A tyrosine flanked by leucine and alanine marks one side of the binding site on the [ribosomal protein bS18]-alanine N-acetyltransferase from Bacillota. From there the site runs across neighbouring strands to an acidic turn. A helical minibinder of 74 residues was varied against this surface, each step starting from the working design, the best variant up to that point. All structures and binding outcomes described here were computed, not measured.

Target sequence: MNGRPWRYSDLPAIAALEKECFSDPWNHRALAESFLSGHFYGSLLEEDNAVVAYGGVSVFGEDAEVQLIGVSEMYRRCGRGGRVLEDLLAIAGEKGARRVFLEVRVSNSPAIMLYLRHGFDGLYARSRYYADGEDAVVMMKELV

Starting binder sequence: MSETEERLSRRMARYLREYAESFADAIESGASREEVDRKAESFKFLLGHVKAFREYLAENPEGNSPVTQILAER

Predicted complex (target, then binder):
């Protein structure tokens, strides 16, 4: 199963998955603004004609930021998140990034472990970063 | 400061030096306005993380934050 780039027509399905996956989801408008920005690159996985995992990375010269990764609840724990993350890292590298950053909830142990397995390190924490008051861990990976 | 925090500090300092050189090279070579603007955005992005990292270290002077030390040591 191979990932593919987002198309504008994918945004409603991605927005629906965002609502399923997160308490503070990106809405369709935010996704569209990022998709049209020119420095944001999305990848997604399909099963049975449905989007089952998705993610996006923004590239700013030599730096990149993974903005989101989500996996449909039905397909979790099958490596889909890792596959999307690998696609995003490859895209960031192709676009010239040397460092990739992300933020993740301190309580999200599965995501943190996924990032650690892919060579991210924890750098620092941001207090009350999320709307519900949860702290974020900022993680970073060097490419190449 | 712990050994892990020293390593991370050296990495962040290295990134700043490398980026400053890349940015200066682009200016000297006559890069387009768009390219210079993109590099300026990337430098601002990196500086934001460096500043936030240094603030975090100041708030955790012993390097004993469970979040950073645990994650960095895995």
């Amino acid at each position: 199963m191979n990932g593919r780039p987002w198309r504008y027509s994918d945004l409603p399905a991605i927005a629906a998955l965002e609502k399923e996956c997160f308490s503070d989801p990106w809405n369709h408008r935010a996704l569209a603004e990022s998709f049209l920005s020119g420095h944001f690159y999305g990848s997604l996985l399909e099963e049975d004609n449905a989007v089952v995992a998705y993610g996006g990375v923004s590239v700013f010269g030599e730096d990149a930021e993974v903005q989101l990764i989500g996996v449909s609840e039905m397909y979790r724990r099958c490596g889909r998140g890792g596959r999307v993350l690998e696609d995003l890292l490859a895209i960031a590298g192709e676009k010239g990034a040397r460092r990739v950053f992300l933020e993740v909830r301190v309580s999200n142990s599965p995501a943190i472990m996924l990032y650690l397995r892919h060579g991210f390190d924890g750098l620092y924490a941001r207090s009350r970063y999320y709307a519900d008051g949860e702290d974020a861990v900022v993680m970073m990976k060097e490419l190449v | 400061m712990s050994e892990t925090e020293e390593r991370l500090s050296r990495r962040m300092a290295r990134y700043l030096r490398e980026y400053a050189e890349s940015f200066a090279d682009a200016i000297e070579s006559g890069a387009s306005r768009e390219e210079v603007d993109r590099k300026a955005e990337s430098f601002k992005f990196l500086l934001g993380h460096v500043k936030a990292f240094r603030e975090y270290l100041a708030e955790n002077p012993e390097g004993n934050s469970p979040v950073t030390q645990i994650l960095a040591e895995r």

## Step 1: positions 15, 16 and 52

Changing binder tyrosine 15 to leucine, leucine 16 to glutamate and alanine 52 to aspartate left the ranking about level. Leu15 kept the contact with target Met140 but gave up those with Arg99 and Glu142. Asp52 added a salt bridge to target Arg126, while position 16 had no steady partner. Gains and losses may have cancelled, and the starting design was retained.

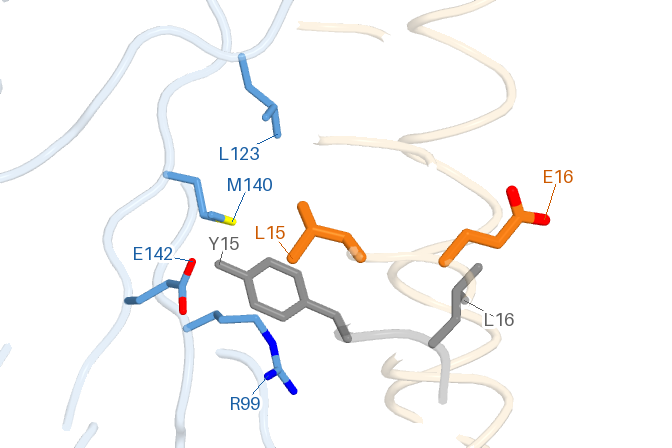
Tyrosine 15 to leucine and leucine 16 to glutamate, old side chains gray and new ones orange, with target Arg99, Leu123, Met140 and Glu142 in blue. Dashes in these pictures mark polar contacts in a single prediction; some don't hold up in repeat predictions, and the text doesn't count them.

## Step 2: positions 67 and 74

With valine 67 to alanine and arginine 74 to glutamine, predicted affinity increased. Arg74 had rested on target Leu116, whereas Gln74, in a shifted pose, met target Asp121 and hydrogen-bonded to the Gly122 backbone. Position 67 only grazed the target either way. Binder Arg11 also bonded to that backbone, and Met12 reached target Tyr124. Better seating along this strand may explain the gain, and both substitutions were carried forward.

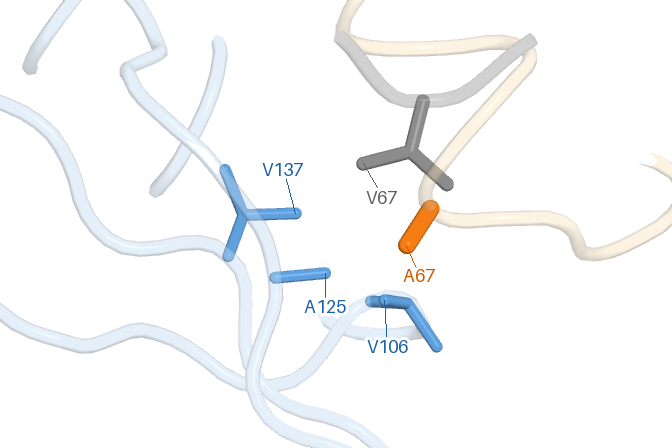
Valine 67 to alanine, with target Val106, Ala125 and Val137.

## Step 3: position 15

Tyrosine 15 to leucine, now made alone, ranked better and was kept. The hydrogen bond to target Glu142 disappeared, but contact with Met140 remained, and binder Arg11 settled against target Asp121. A compact hydrophobic side chain apparently suited the methionine surface. In step 1, the accompanying substitutions or the earlier pose may have hidden this benefit.

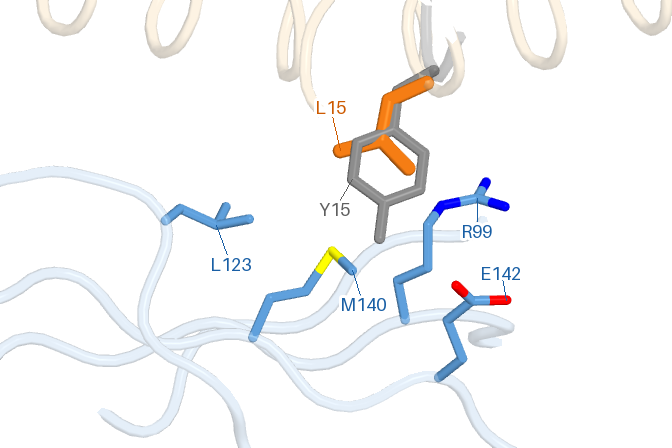
Tyrosine 15 to leucine, with target Arg99, Leu123, Met140 and Glu142.

## Step 4: positions 19, 38 and 67

Tyrosine 19 to arginine, arginine 38 to asparagine and alanine 67 to leucine came out far behind in the prediction and were dropped. Tyr19 had hydrogen-bonded to both Asp63 and Arg99 of the target. Arg19 formed a salt bridge with the first but brought positive charge close to the second, a probable cost. Asn38 also lacked the arginine's bonds to the target backbone at Gly61 and Gly96, while Leu67 lay against target Gly122, whose bond to binder Gln74 was lost.

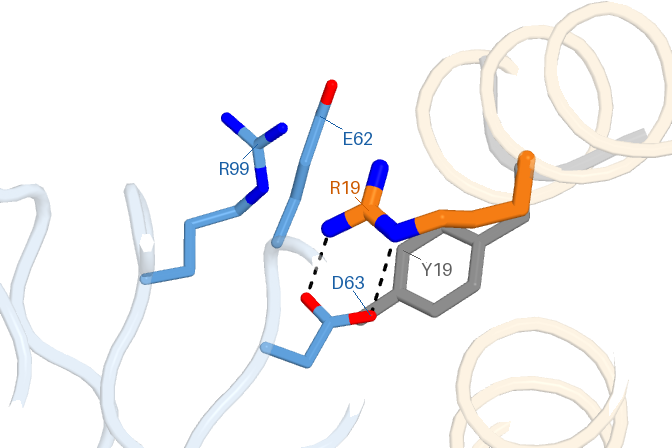
Tyrosine 19 to arginine, the old binder laid onto the new pose, with target Glu62, Asp63 and Arg99.

## Step 5: positions 8, 41 and 42

By the model, leucine 8 to phenylalanine, glutamate 41 to leucine and serine 42 to asparagine made binding far less likely. In the working design, which was retained, Leu8 touched target Leu123, while Glu41 and Ser42 hydrogen-bonded to the target's turn from Gly61 to Asp63. The variant could not be placed reliably, so disruption of these bonds is only a plausible cause.

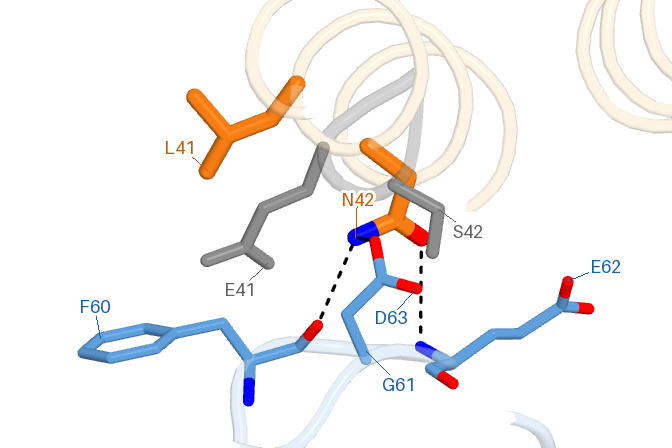
Serine 42 to asparagine and glutamate 41 to leucine, with target Phe60 through Asp63.

## Step 6: positions 43, 56 and 73

Phenylalanine 43 to leucine, tyrosine 56 to tryptophan and glutamate 73 to leucine came out ahead in the prediction, and all entered the working design. Only position 56 steadily contacted the target, covering its Tyr124 and Ala125 before and after. Binder Leu15 additionally reached target Leu123. The broader indole ring may cover its patch better, although indirect effects of the two new leucines cannot be excluded.

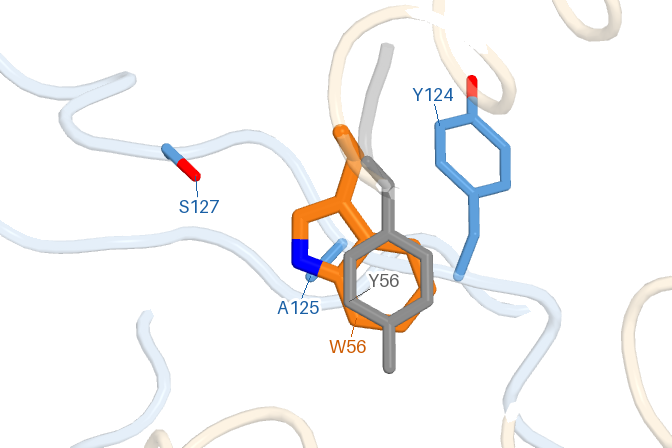
Tyrosine 56 to tryptophan, with target Tyr124, Ala125 and Ser127.

## Step 7: positions 45 and 74

Together, phenylalanine 45 to tyrosine and glutamine 74 to arginine were expected to hurt greatly, and neither was kept. Phe45 had nestled among target Phe60, Asp63, Glu65 and Phe101, and Gln74 had bonded to the backbone of target Gly122. No dependable arrangement emerged for the variant, leaving each substitution's share unknown.

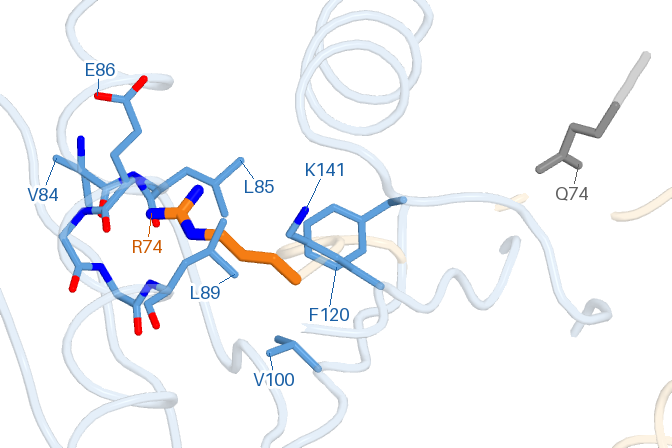
Glutamine 74 to arginine, the variant laid onto the earlier pose, with target residues including Val100, Phe120 and Lys141.

## Step 8: positions 15 and 53

Predicted affinity decreased sharply with leucine 15 to phenylalanine and phenylalanine 53 to leucine, so the pair was set aside. Leu15 had contacted target Leu123 and Met140, and Phe53 had adjoined target Tyr124. The new complex was too uncertain to interpret, but since both positions stayed hydrophobic, side-chain shape probably mattered.

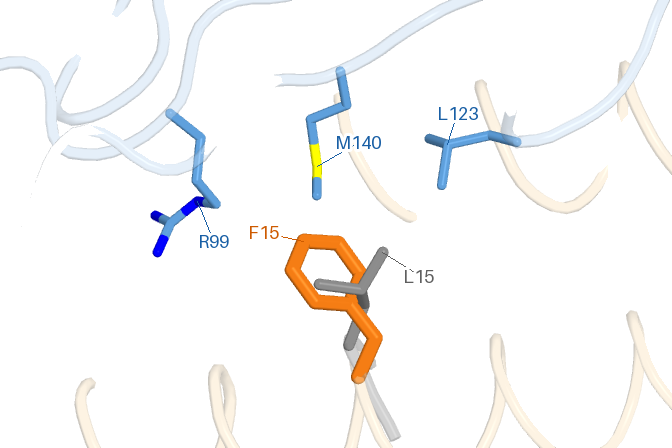
Leucine 15 to phenylalanine, the variant laid onto the earlier pose, with target Arg99, Leu123 and Met140.

## Step 9: positions 19, 52 and 74

A variant combining tyrosine 19 to phenylalanine, alanine 52 to leucine and glutamine 74 to arginine ranked far worse and was discarded. Its placement was unresolved. Phenylalanine lacks the hydroxyl that suited target Asp63 and Arg99, leucine might crowd target Tyr124, and arginine might forfeit the bond to target Gly122. Any of these could have contributed.

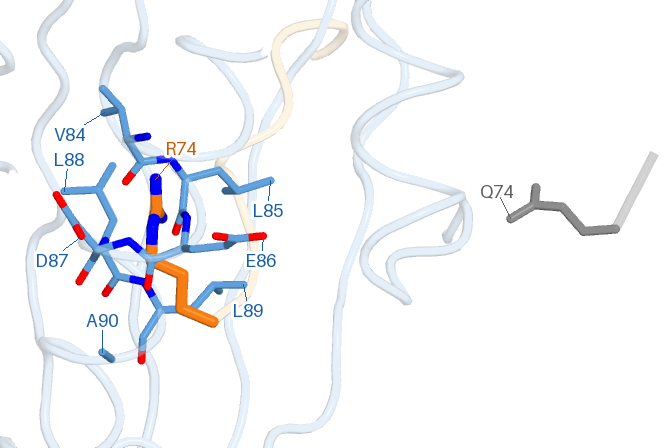
Glutamine 74 to arginine, the variant laid onto the earlier pose, with target Val84 through Ala90.

## Step 10: positions 19, 56 and 74

Tyrosine 19 to arginine, tryptophan 56 to tyrosine and glutamine 74 to asparagine caused a large decrease in predicted affinity and were not adopted. Positions 56 and 74 kept their partners, although binder Glu41 let go of target Gly61. Arg19 again paired with target Asp63 close to Arg99, suggesting, as in step 4, that a salt bridge beside a like charge poorly replaces tyrosine's hydrogen bonds.

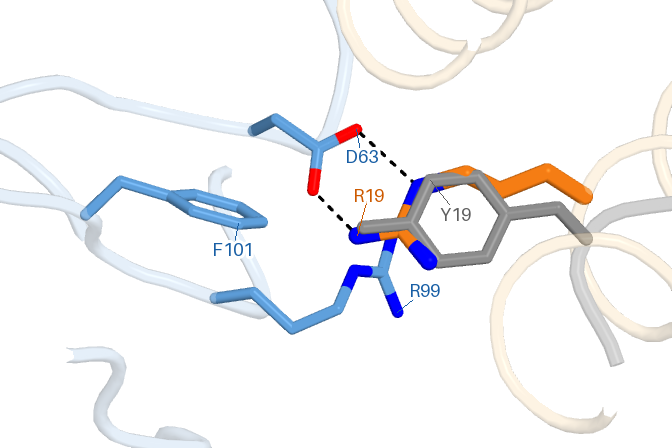
Tyrosine 19 to arginine, with target Asp63, Arg99 and Phe101.

## Step 11: positions 8, 38 and 45

Leucine 8 to methionine, arginine 38 to threonine and phenylalanine 45 to tyrosine ranked worse, leaving the working design unchanged. Met8 only brushed target Leu123, while Thr38 stayed against target Gly61. Tyr45 gained a hydrogen bond to target Glu65 but left Phe60, and binder Glu41 lost target Phe60 and Gly61. New contacts elsewhere, including a salt bridge from Glu59 to target Arg128, apparently did not compensate.

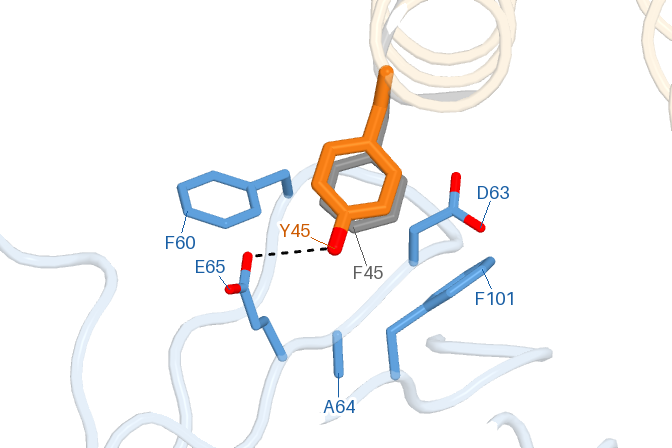
Phenylalanine 45 to tyrosine, with target Phe60, Asp63, Glu65 and Phe101.

## Step 12: positions 18, 52 and 56

After glutamate 18 to glutamine, alanine 52 to aspartate and tryptophan 56 to tyrosine, the model rated binding much less likely, and none was retained. Position 18 had no steady target contact. Asp52 again formed a salt bridge with target Arg126, but Tyr56 lost target Tyr124 and binder Gln74 lost its backbone bond. Because the aspartate appeared tolerated in step 1, reduced coverage of target Tyr124 is a plausible contributor.

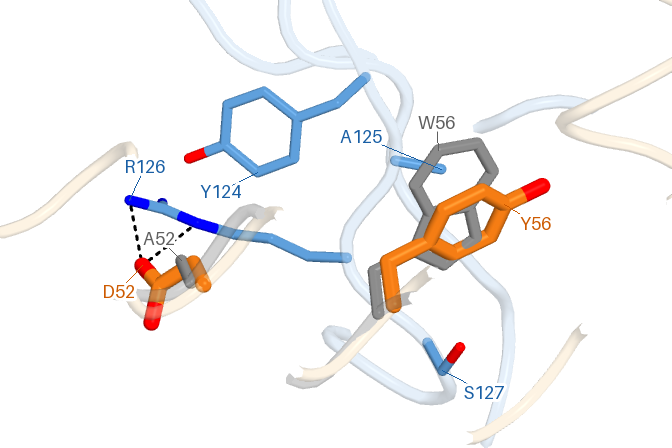
Alanine 52 to aspartate and tryptophan 56 to tyrosine, with target Tyr124 through Ser127.

## Step 13: positions 45 and 71

The prediction put phenylalanine 45 to leucine with leucine 71 to tyrosine far behind, and both were dropped. It offered no trustworthy binding geometry. Leucine may have underfilled the space by target Phe60 and Phe101, or tyrosine may have been too bulky where Leu71 had met target Gly122 and Tyr124.

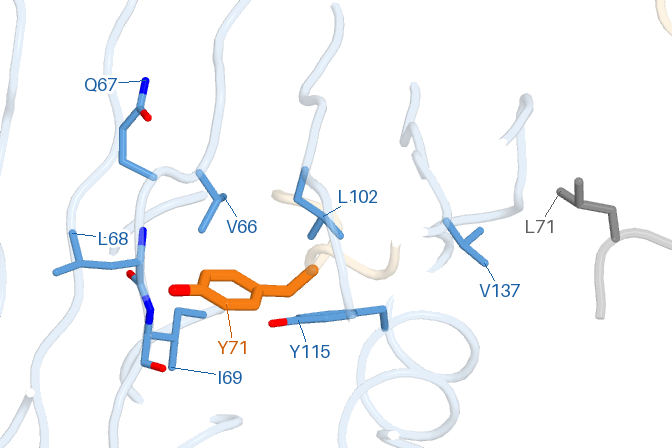
Leucine 71 to tyrosine, the variant laid onto the earlier pose, with target residues including Leu102, Tyr115 and Val137.

## Step 14: positions 12, 38 and 59

Methionine 12 to serine, arginine 38 to proline and glutamate 59 to asparagine were expected to hurt severely and went no further. The pose shifted, Ser12 lost target Tyr124, and Asn59 lacked the hydrogen bond to target Ser127. Pro38 still touched target Gly61, but proline cannot donate a backbone hydrogen bond and may have distorted the second helix.

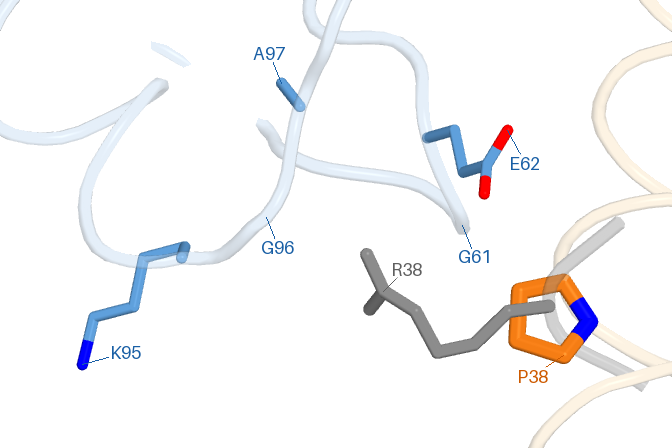
Arginine 38 to proline, with target Gly61, Glu62 and Lys95 through Ala97.

## Step 15: position 8

On its own, leucine 8 to tyrosine ranked far worse and was rejected. Tyr8 kept target Leu123 and added Gly122, while binder Ile70 gained target Ile112. These contacts do not explain the decline, though a bulky, polar ring may fit this spot less comfortably than leucine.

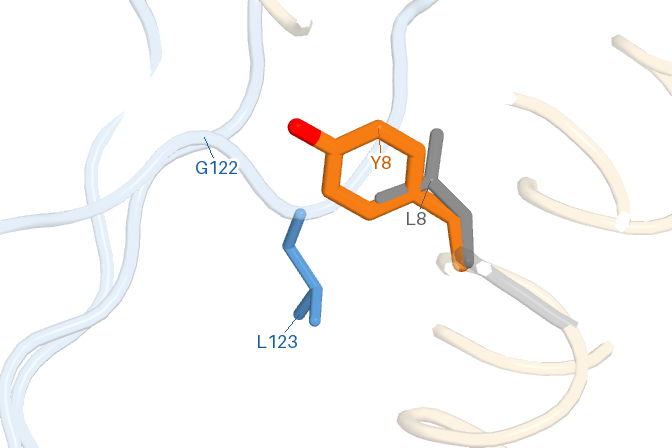
Leucine 8 to tyrosine, with target Gly122 and Leu123.

## Step 16: positions 39, 52 and 59

With lysine 39 to glutamate, alanine 52 to isoleucine and glutamate 59 to glutamine, predicted affinity decreased steeply, and the working design stood. The variant's contacts could not be established. Lys39 had formed a salt bridge with target Glu62, so reversing its charge probably introduced repulsion. Branched isoleucine beside target Tyr124, or an altered bond to target Ser127, may have added to the cost.

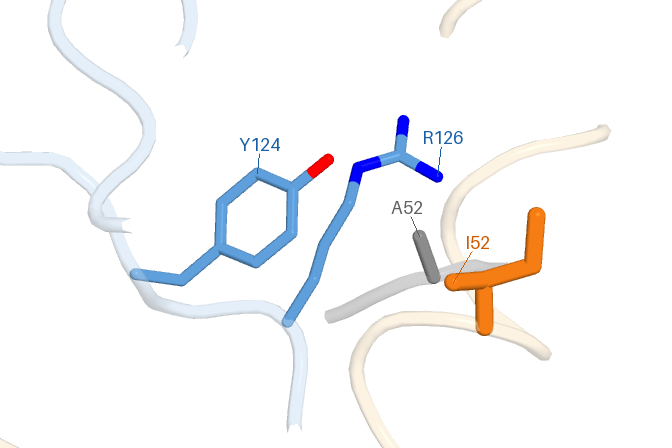
Alanine 52 to isoleucine, the variant laid onto the earlier pose, with target Tyr124 and Arg126.

## Step 17: positions 52 and 56

Alanine 52 to phenylalanine and tryptophan 56 to methionine ranked worse and were not kept. Both positions held their partners, and Phe52 added target Arg126. However, binder Arg11, Met12 and Leu15 lost interactions with target Gly122, Tyr124 and Leu123, respectively, suggesting that changes on the second helix had loosened the first helix's fit.

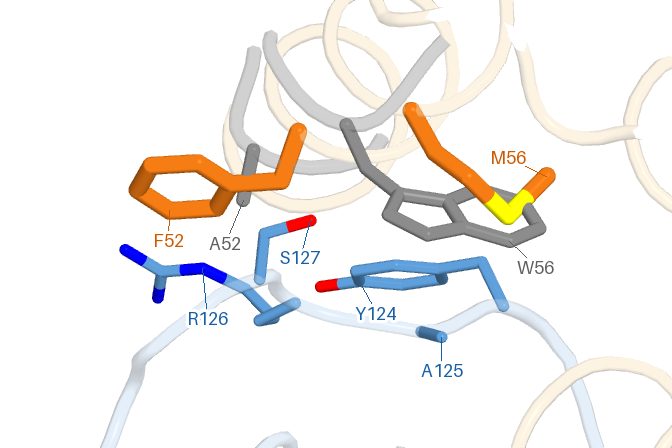
Tryptophan 56 to methionine and alanine 52 to phenylalanine, with target Tyr124 through Ser127.

## What the predictions favored

The best design overall came from step 6 and ranked far better than the start, with a confidently predicted interface. Its substituted residues were Leu15, Leu43, Trp56, Ala67, Leu73 and Gln74, of which only Leu15 was tested alone.

Final binder sequence: MSETEERLSRRMARLLREYAESFADAIESGASREEVDRKAESLKFLLGHVKAFREWLAENPEGNSPATQILALQ

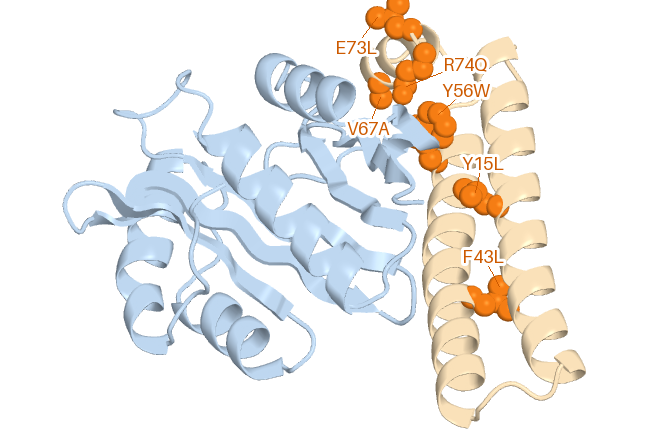
The whole final complex, target pale blue and binder pale orange, with side chains that differ from the start as orange spheres.

The predictions favored closely fitted hydrophobic cover over target Leu123, Tyr124 and Met140. On the binder this meant leucines at 8 and 15, the best-supported preferences, along with Met12, Leu71, a small Ala52, and rings at His49, Phe53 and Trp56. Binder Arg11 and Gln74 bordered this patch with hydrogen bonds to the backbone of target Gly122.

Around the acidic turn, they favored binder Phe45 against target Phe60 and Phe101, and neutral Tyr19 bridging target Asp63 and Arg99. Binder Glu41 and Ser42 supplied hydrogen bonds to the turn, and positive Lys39 faced target Glu62.

Variants with aromatic residues at binder positions 8 or 15 fared worse. So did those with arginine at 19, proline at 38, glutamate at 39, replacements for Phe45 or large hydrophobic residues at 52, although these were tested only in combination. Added salt bridges did not rescue variants that gave up established contacts.